Substitutions in a nanobody designed against a HlyB domain

The target is the haemolysin activator HlyB C-terminal domain-containing protein of Simonsiella muelleri.

Target sequence: MKTERVISRGQKHITYAHLGVDYLNILSEFGGSKIDMQSPKLGVVQTGLSHSQTLDSGIWISGFTVERGTGLFGAKDLDTSPFSSHFTNFLANTSLAQYRRKGNWIIRNQHTLAAQHSDDDLYSTKQISITDRNSVRGFNQYSLNGNTGIYAQNTLFAKKYLPNQFSIEPYIGIDGGWVKDEGWQRAFGGAVGLNVAYGNHWQMGVESAYGFAFSKNSDKIRQRQITASLRMMF

Starting nanobody, numbered sequentially along the chain: QVQLVESGGGLVQAGGSLRLSCAASGIDVMLNDMAWYRQDPGKQRALVARIFVAGFTDYDDSVKGRFTISRDNAKNTVHLQMNSLKPEDTAVYYCNARNEETGQNYWGQGTQVTVSS

The two are predicted to dock like this:
């Protein structure tokens, strides 16, 4: 359950406050037996602010959220799990997009940053991950998660409008992240891709991404991920 | 719930002007690409004017210099100033909102513009 309210709006900005209450009940089993460390029952209260700001040729968006794990909805700590259902979690994010038009091209540099901090032992569903598709690109079989961490994605897009409602948008990006999991762990990534769109009807994309990280049990992890997407628009 | 409501259409003589308005609720015009489309009987909707999040504008060649798209972020509205109207501008005009990152696409119900000779 989530409520958002505009607390300030102008020609160059909008600010929202939000309040939310979530219940999460996950059951994980092995051989018909519950795995307590992977079976959280959480009642979470969230509150925060988001601010969007128009720049001369860009947009800046930031948010800050506090999450509180509580005893709501019967959530309790489990004796057989080291993770807490009572916690405090701080989340921040910001993004900046800057645009330049050169002839038939629109060039966009997009920068996103997200950070999380908690002193509590969080279930994985509340940890920050730096090896997801929205963080450091290029991983599909490797996870770096923790209670505290930060990541950034940086992408340069070049979009060209073509005749007959088509557009193409090649892009290139670099990513980095740090997460605390028995020491600080890091990952880096890069991506190249192409989006193609037809009017307001569909958009297709292909991306090749490459990730690099250190394993706890080995010196290096390297992965490559190729993805394709199709969106139909109405 | 997202809603786009057009207003300002009607009957006008050739050479006249109209100002279309699109009031948005459930989304922010500041954070979306906004556009006006037109639909002629038996045809697909065609782009008339677009204003990007960054503020750049694009126009169909047939309306350049005559139509101006703008938005008022404080009132959460988008406008199309239509000057020097011609009978061929007669159509149903639709407001559109599109988020490039999510692919979300929203349409209004349309407003009739009729330009008489």
């Amino acid at each position: 359950m989530k409520t958002e309210r505009v607390i300030s709006r102008g020609q160059k900005h909008i600010t929202y406050a939000h309040l939310g209450v979530d219940y999460l009940n996950i059951l994980s089993e092995f051989g018909g037996s519950k795995i307590d460390m992977q079976s959280p029952k959480l009642g979470v209260v969230q509150t925060g602010l988001s601010h969007s700001q128009t720049l001369d040729s860009g947009i800046w968006i930031s948010g800050f959220t506090v999450e509180r794990g509580t005893g709501l909805f019967g959530a309790k700590d489990l004796d057989t799990s080291p993770f807490s259902s009572h916690f405090t979690n701080f989340l921040a994010n910001t993004s900046l997009a800057q645009y330049r038009r050169k002839g038939n091209w629109i060039i966009r540099n997009q920068h996103t940053l997200a950070a999380q901090h908690s002193d509590d032992d969080l279930y994985s569903t509340k940890q920050i991950s730096i090896t997801d598709r929205n963080s450091v690109r290029g991983f599909n079989q490797y996870s770096l998660n923790g209670n505290t961490g930060i990541y950034a994605q940086n992408t340069l897009f070049a979009k060209k409008y073509l005749p007959n409602q088509f557009s193409i948008e090649p892009y290139i990006g670099i990513d980095g992240g740090w997460v605390k999991d028995e020491g600080w762990q890091r990952a880096f990534g890069g991506a190249v891709g192409l989006n193609v769109a037809y009017g307001n009807h569909w958009q297709m994309g292909v991306e090749s991404a490459y990730g690099f990280a250190f394993s706890k049990n080995s010196d290096k992890i390297r992965q490559r991920q190729i993805t394709a997407s199709l969106r139909m628009m109405f | 719930q997202v809603q786009l409501v057009e207003s300002g259409g009607g009957l006008v003589q050739a050479g006249g002007s109209l100002r279309l308005s699109c009031a948005a609720s459930g989304i922010d015009v500041m954070l979306n690409d906004m556009a006006w489309y037109r639909q002629d009987p038996g045809k697909q909707r065609a782009l008339v004017a677009r204003i990007f999040v960054a503020g750049f504008t694009d126009y169909d060649d047939s309306v350049k210099g005559r139509f101006t798209i703008s938005r008022d972020n404080a009132k959460n509205t988008v406008h199309l100033q239509m000057n020097s109207l011609k009978p061929e501008d007669t159509a149903v005009y639709y407001c559109n909102a599109r988020n490039e990152e999510t692919g979300q696409n929203y349409w209004g119900q349309g407003t009739q513009v009729t330009v008489s000779s």

All structures and binding effects described here are computed, and none is measured.

Trial 1 makes E101→N in CDR3 of the starting nanobody, which serves as the template. Computed binding is essentially unchanged. The glutamate only grazes target Q110 and R231, and the asparagine grazes these and R108, so the negative charge seems to contribute little. The template is kept.

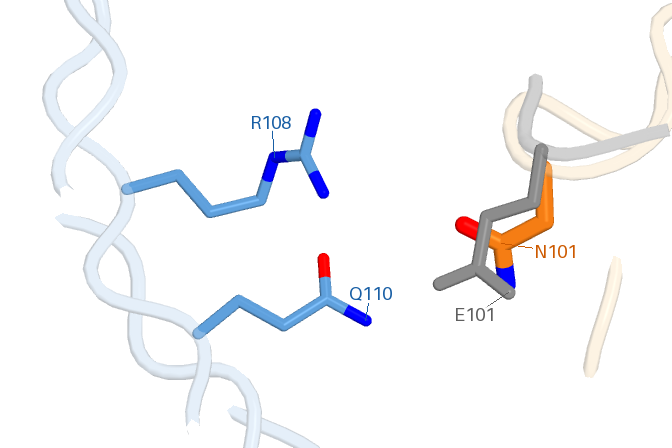
E101→N beside target R108 and Q110, with the old side chain gray, the new one orange and target residues blue. Dashes in these pictures mark polar contacts in a single prediction; only those that persist from model to model count as bonds in the text.

Trial 2 combines D28→E and L31→V in CDR1 with F56→E and T57→A in CDR2. The modelled interface deteriorates sharply. Binder E28 retains the salt bridge to target R9 but loses the hydrogen bond and packing with Y16. The shorter valine still reaches target I59 but no longer S52. Binder F56 lies against target Y99, R100, R101 and I106, whereas glutamate hardly meets R101, and A57 lacks the threonine's backbone hydrogen bond to that arginine. Losing the aromatic ring is a plausible cause, though the four effects cannot be separated. All are discarded.

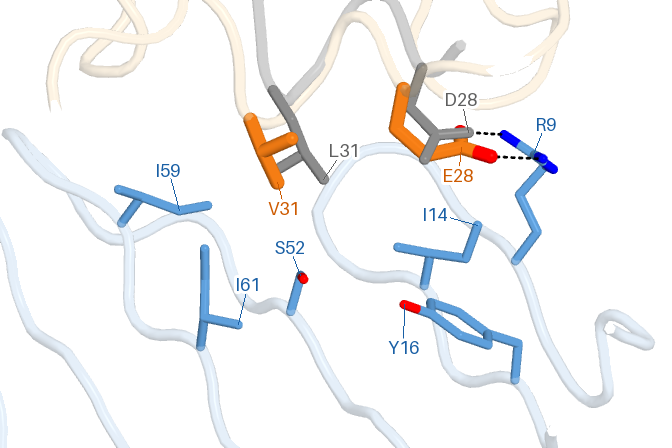
D28→E and L31→V near target R9, I14, Y16, S52 and I59.

Trial 3, L31→F, scores below the template. The ring keeps the leucine's contacts with target S52 and I59 and adds I61. Nearby framework contacts shift, however: binder N73 trades a backbone hydrogen bond to target Q11 for one to R9, A74 leaves Q11, and N76 loses its bond to R9. The extra bulk may disturb the seating of this side of the nanobody. Leucine stays.

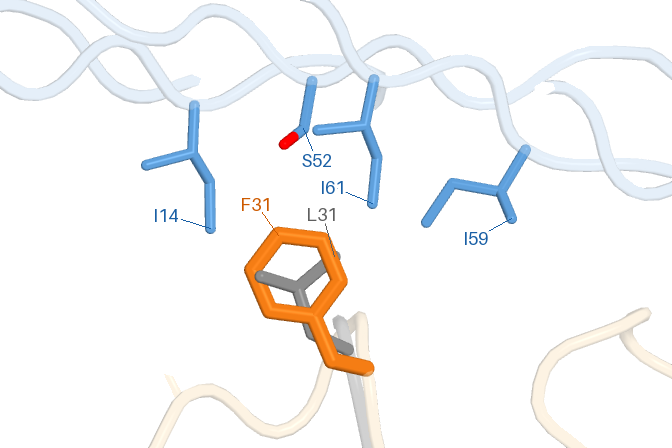
L31→F among target I14, S52, I59 and I61.

Trial 4 introduces F52→L, A54→F and D58→W in CDR2 and N105→P in CDR3. Computed binding goes down steeply. Leucine gives up most of the packing of binder F52 on target I106 and Y161, and tryptophan replaces the salt bridge to target R101 with no lasting contact. Binder F54 spreads from target Y99 onto S57, G58 and I59, while position 105 remains peripheral. The added packing apparently cannot offset the losses, and the set is dropped.

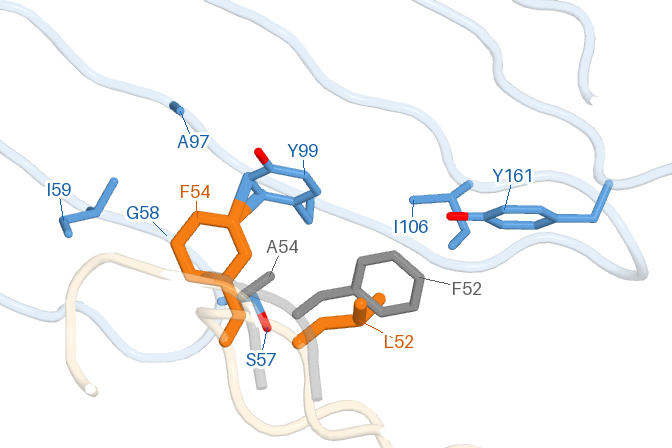
A54→F and F52→L with target S57, G58, I59, Y99, I106 and Y161.

With R98→E in CDR3, trial 5 scores about level with the template. The arginine hydrogen-bonds to target Q203 but sits near the like charge of K159. Glutamate removes that repulsion without finding a partner, and binder E100 exchanges its salt bridge to K159 for a hydrogen bond to target Y99. Gains and losses may cancel. The template does not change.

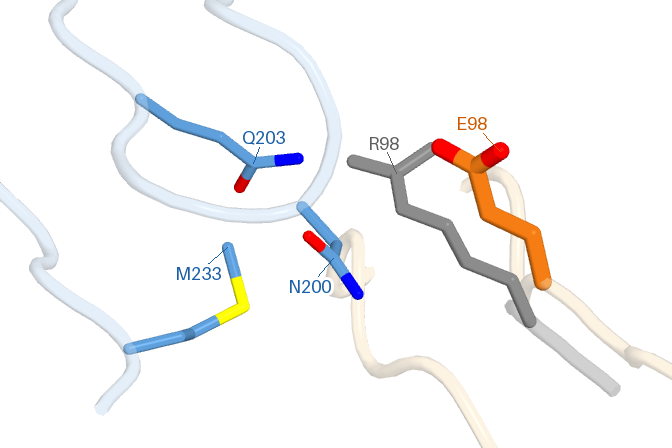
R98→E near target N200, Q203 and M233.

Trial 6 makes R50→Y and D58→Q in CDR2 along with R98→F and E100→S in CDR3. The modelled interface deteriorates. The nanobody adopts a different pose, with its Y50, Q58 and F98 gathered around target R101, and F98 and S100 contacting target Y161. The salt bridges from binder D58 to R101 and from E100 to K159 are gone. These charge pairs may help set the orientation, but no single substitution can be blamed, and none is retained.

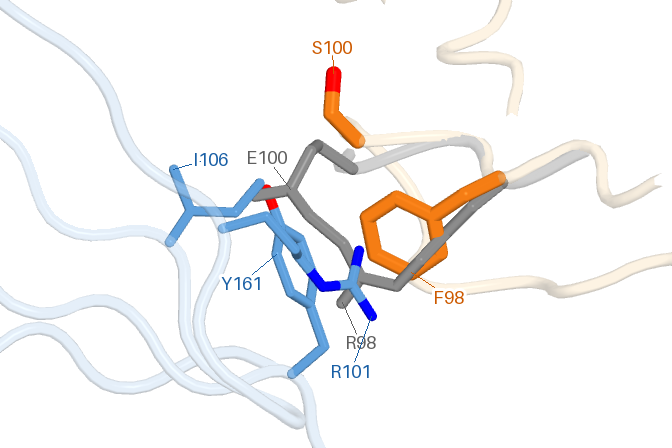
R98→F and E100→S near target R101, I106 and Y161, with the old binder laid onto the new pose.

In trial 7, V53→F in CDR2, computed binding goes down a long way. Valine rests on target I59, and phenylalanine touches both I59 and Y99. These contacts do not explain the drop, although a large ring may strain a loop that fits well with a compact side chain. Valine stays.

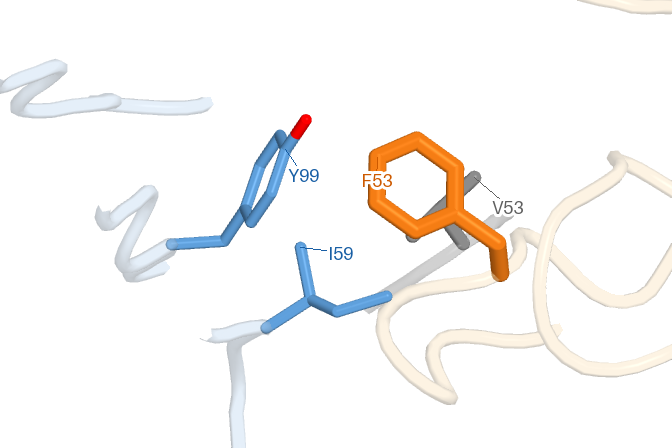
V53→F beside target I59 and Y99.

Trial 8 tests F56→Y, which scores below the template. The added hydroxyl comes with a hydrogen bond to the backbone of target R101, but the ring loses target Y99 and I106 and packs only on R100 and R101. Nonpolar packing appears to be worth more here than a new polar bond, and phenylalanine is kept.

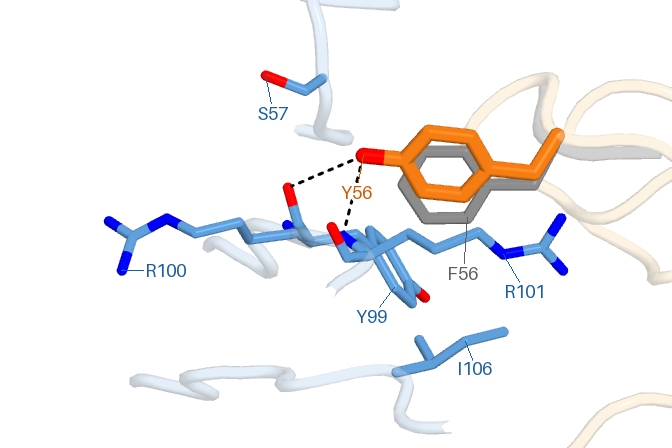
F56→Y among target Y99, R100, R101 and I106.

Trial 9 makes D58→F, and computed binding goes down. Aspartate pairs with the positive side chain of target R101, which the neutral ring merely brushes. Binder L31 also leaves target I59, and N76 loses its hydrogen bond to target R9. This single substitution suggests that the salt bridge matters, in keeping with the tryptophan and glutamine variants. Aspartate remains.

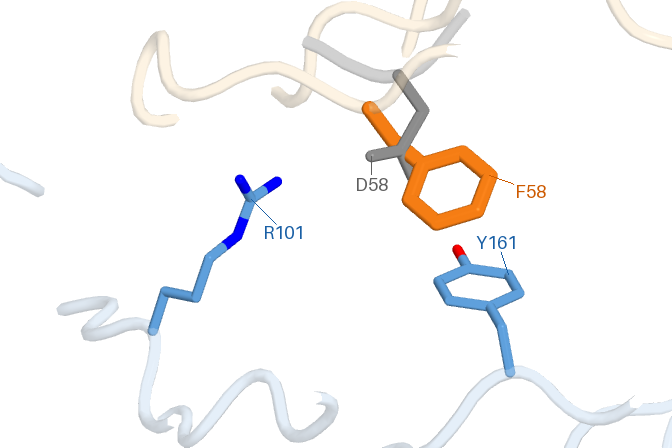
D58→F near target R101 and Y161.

Trial 10 brings together L31→N, A54→P, R98→H and E101→N. The modelled interface improves. Binder N31 hydrogen-bonds to target S52, a polar partner the leucine could only lean on, and still packs on I59. Proline adds target S57 to the alanine's contact with Y99 and may stiffen CDR2, where V53 now reaches Y99 too. Histidine gives up the bond to target Q203 but ends the like-charge approach to K159. Binder N101 remains marginal, as when tried alone. The gain belongs to the set, and all four substitutions enter the template.

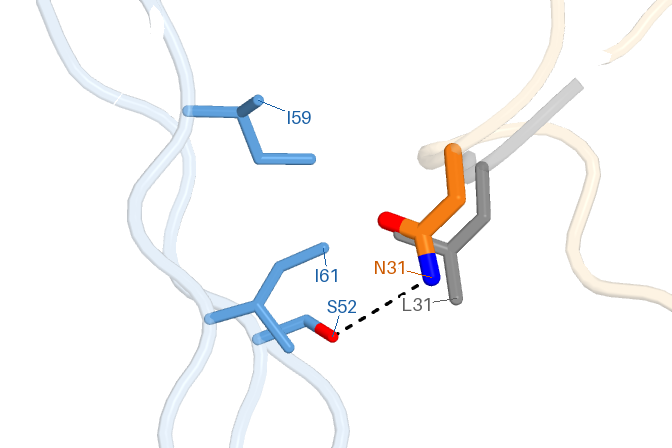
L31→N with target S52, I59 and I61.

Trial 11 applies V53→I and P54→S in CDR2 and N96→G and G103→A in CDR3. The result scores below the new template. Isoleucine keeps target I59 but loses Y99, serine loses target S57, and glycine cannot make the asparagine's hydrogen bond to target N200. Alanine does add packing on target M233, but binder D28, N31 and F52 each shed a hydrophobic contact. Several small losses probably add up, and the set is not carried forward.

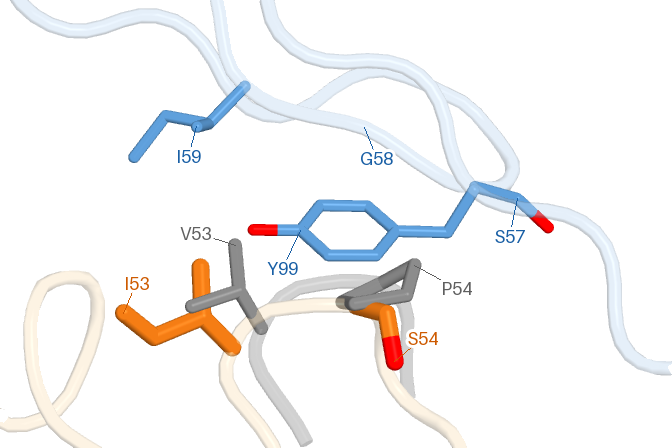
P54→S and V53→I near target S57, G58, I59 and Y99.

Trial 12, P54→K, scores far below the template. Proline sits against target S57 and Y99, whereas the lysine variant yields no reliable pose from which to read contacts. A long, charged side chain may be hard to fit here, and any loop rigidity from proline would be lost. Proline stays.

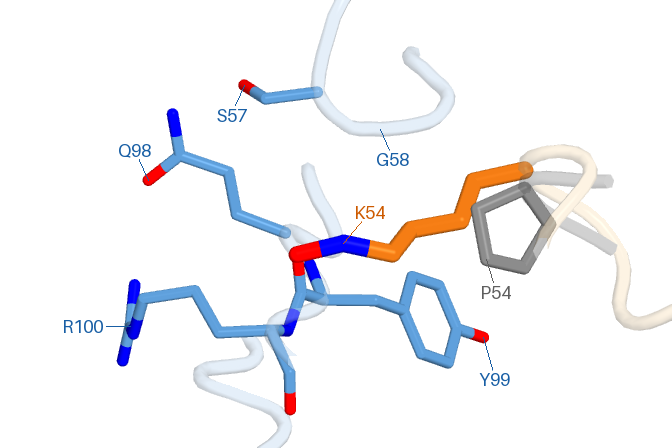
P54→K near target S57, G58, Q98, Y99 and R100.

Trial 13 makes N32→Y in CDR1. Computed binding goes up. Neither side chain holds a stable contact with the target, so the effect is probably indirect, perhaps through the shape of the loop. Binder M30 gains packing on target Q53 and T54, and framework R45 gains a backbone hydrogen bond to target H201, while binder N105 loses a bond to target N200. Tyrosine joins the template.

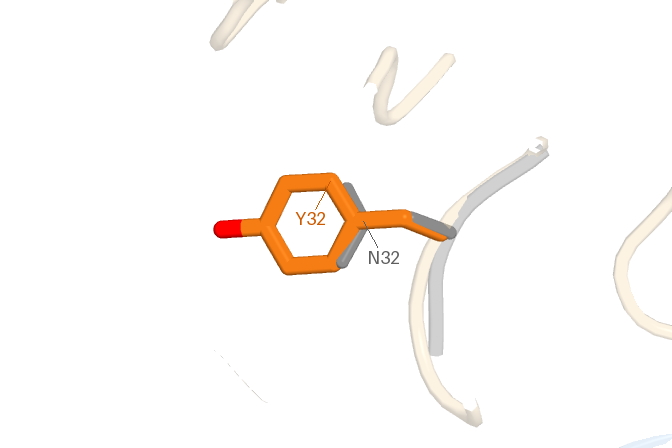
N32→Y, with no target residue close enough to be drawn.

In trial 14, F52→T, the modelled interface deteriorates. The small polar threonine makes no lasting contact where phenylalanine covers target I106 and Y161. Farther away, binder W107 loses a hydrogen bond to the backbone of target M233. As with leucine at this position, the likely problem is too little side chain to span the hydrophobic patch. Phenylalanine is retained.

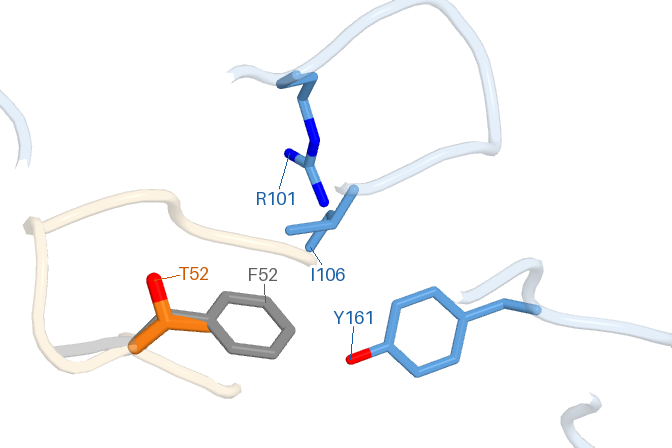
F52→T near target R101, I106 and Y161.

Trial 15, M30→I in CDR1, scores above the template. Methionine reaches target H13, I14, S52, Q53 and T54, while isoleucine packs on just K12 and H13. Binder D28 loses target Y16, though N31 hydrogen-bonds to target S52 and E100 gains packing on target R108. The contacts do not clearly explain the gain, but the less flexible, branched side chain may help settle CDR1. The substitution is kept.

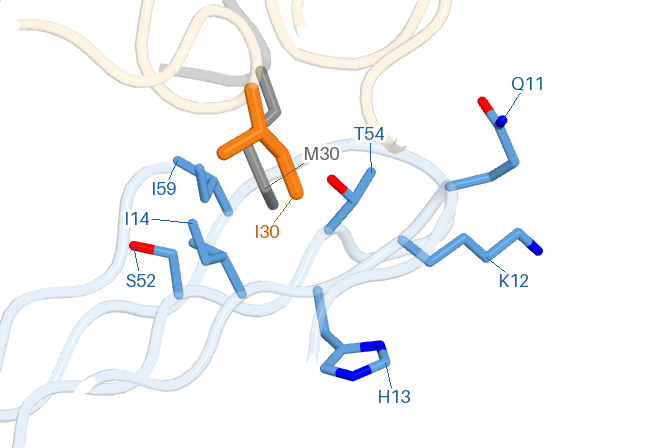
M30→I among target K12, H13, I14, S52 and T54.

The best design overall carries M30→I, L31→N, N32→Y, A54→P, R98→H and E101→N. It scores far above the starting nanobody, and its interface is predicted with confidence.

Final sequence: QVQLVESGGGLVQAGGSLRLSCAASGIDVINYDMAWYRQDPGKQRALVARIFVPGFTDYDDSVKGRFTISRDNAKNTVHLQMNSLKPEDTAVYYCNAHNENTGQNYWGQGTQVTVSS

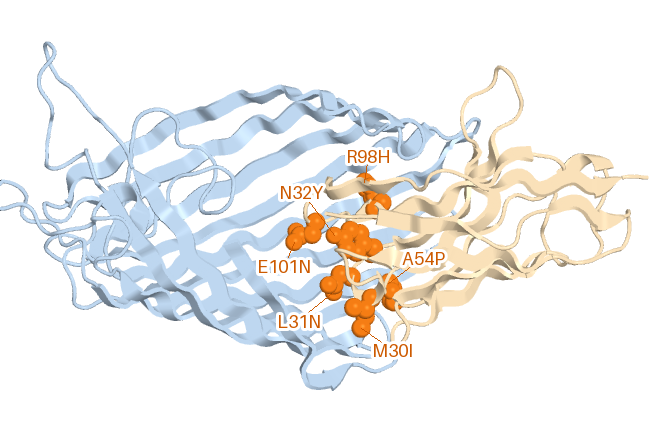
The final complex, with the target pale blue, the binder pale orange and side chains that differ from the start as orange spheres.

Against this target, the predictions favor a CDR2 with phenylalanine at 52 for target I106 and Y161, phenylalanine at 56 for target Y99, R100 and R101, and aspartate at 58 to pair with R101. Between the rings they favor compact residues, V53 and P54, against target S57, I59 and Y99. In CDR1, the preferred design has an acid at 28 for target R9, isoleucine at 30, a hydrogen-bonding asparagine at 31 for target S52, and tyrosine at 32, although N31 and P54 are supported only as part of a set.

The rest of the modelled interface rests on binder E100 pairing with target R108 and K159, on CDR3 and framework Y37 and W107 around target N200, H201 and M233, and on framework D72 to N76 beside target R9 to Q11. Binder positions 98 and 101 appear tolerant. The predictions argue against large rings at 31 and 53, lysine at 54, a smaller side chain at 52, an added hydroxyl at 56, and loss of the charge at 58.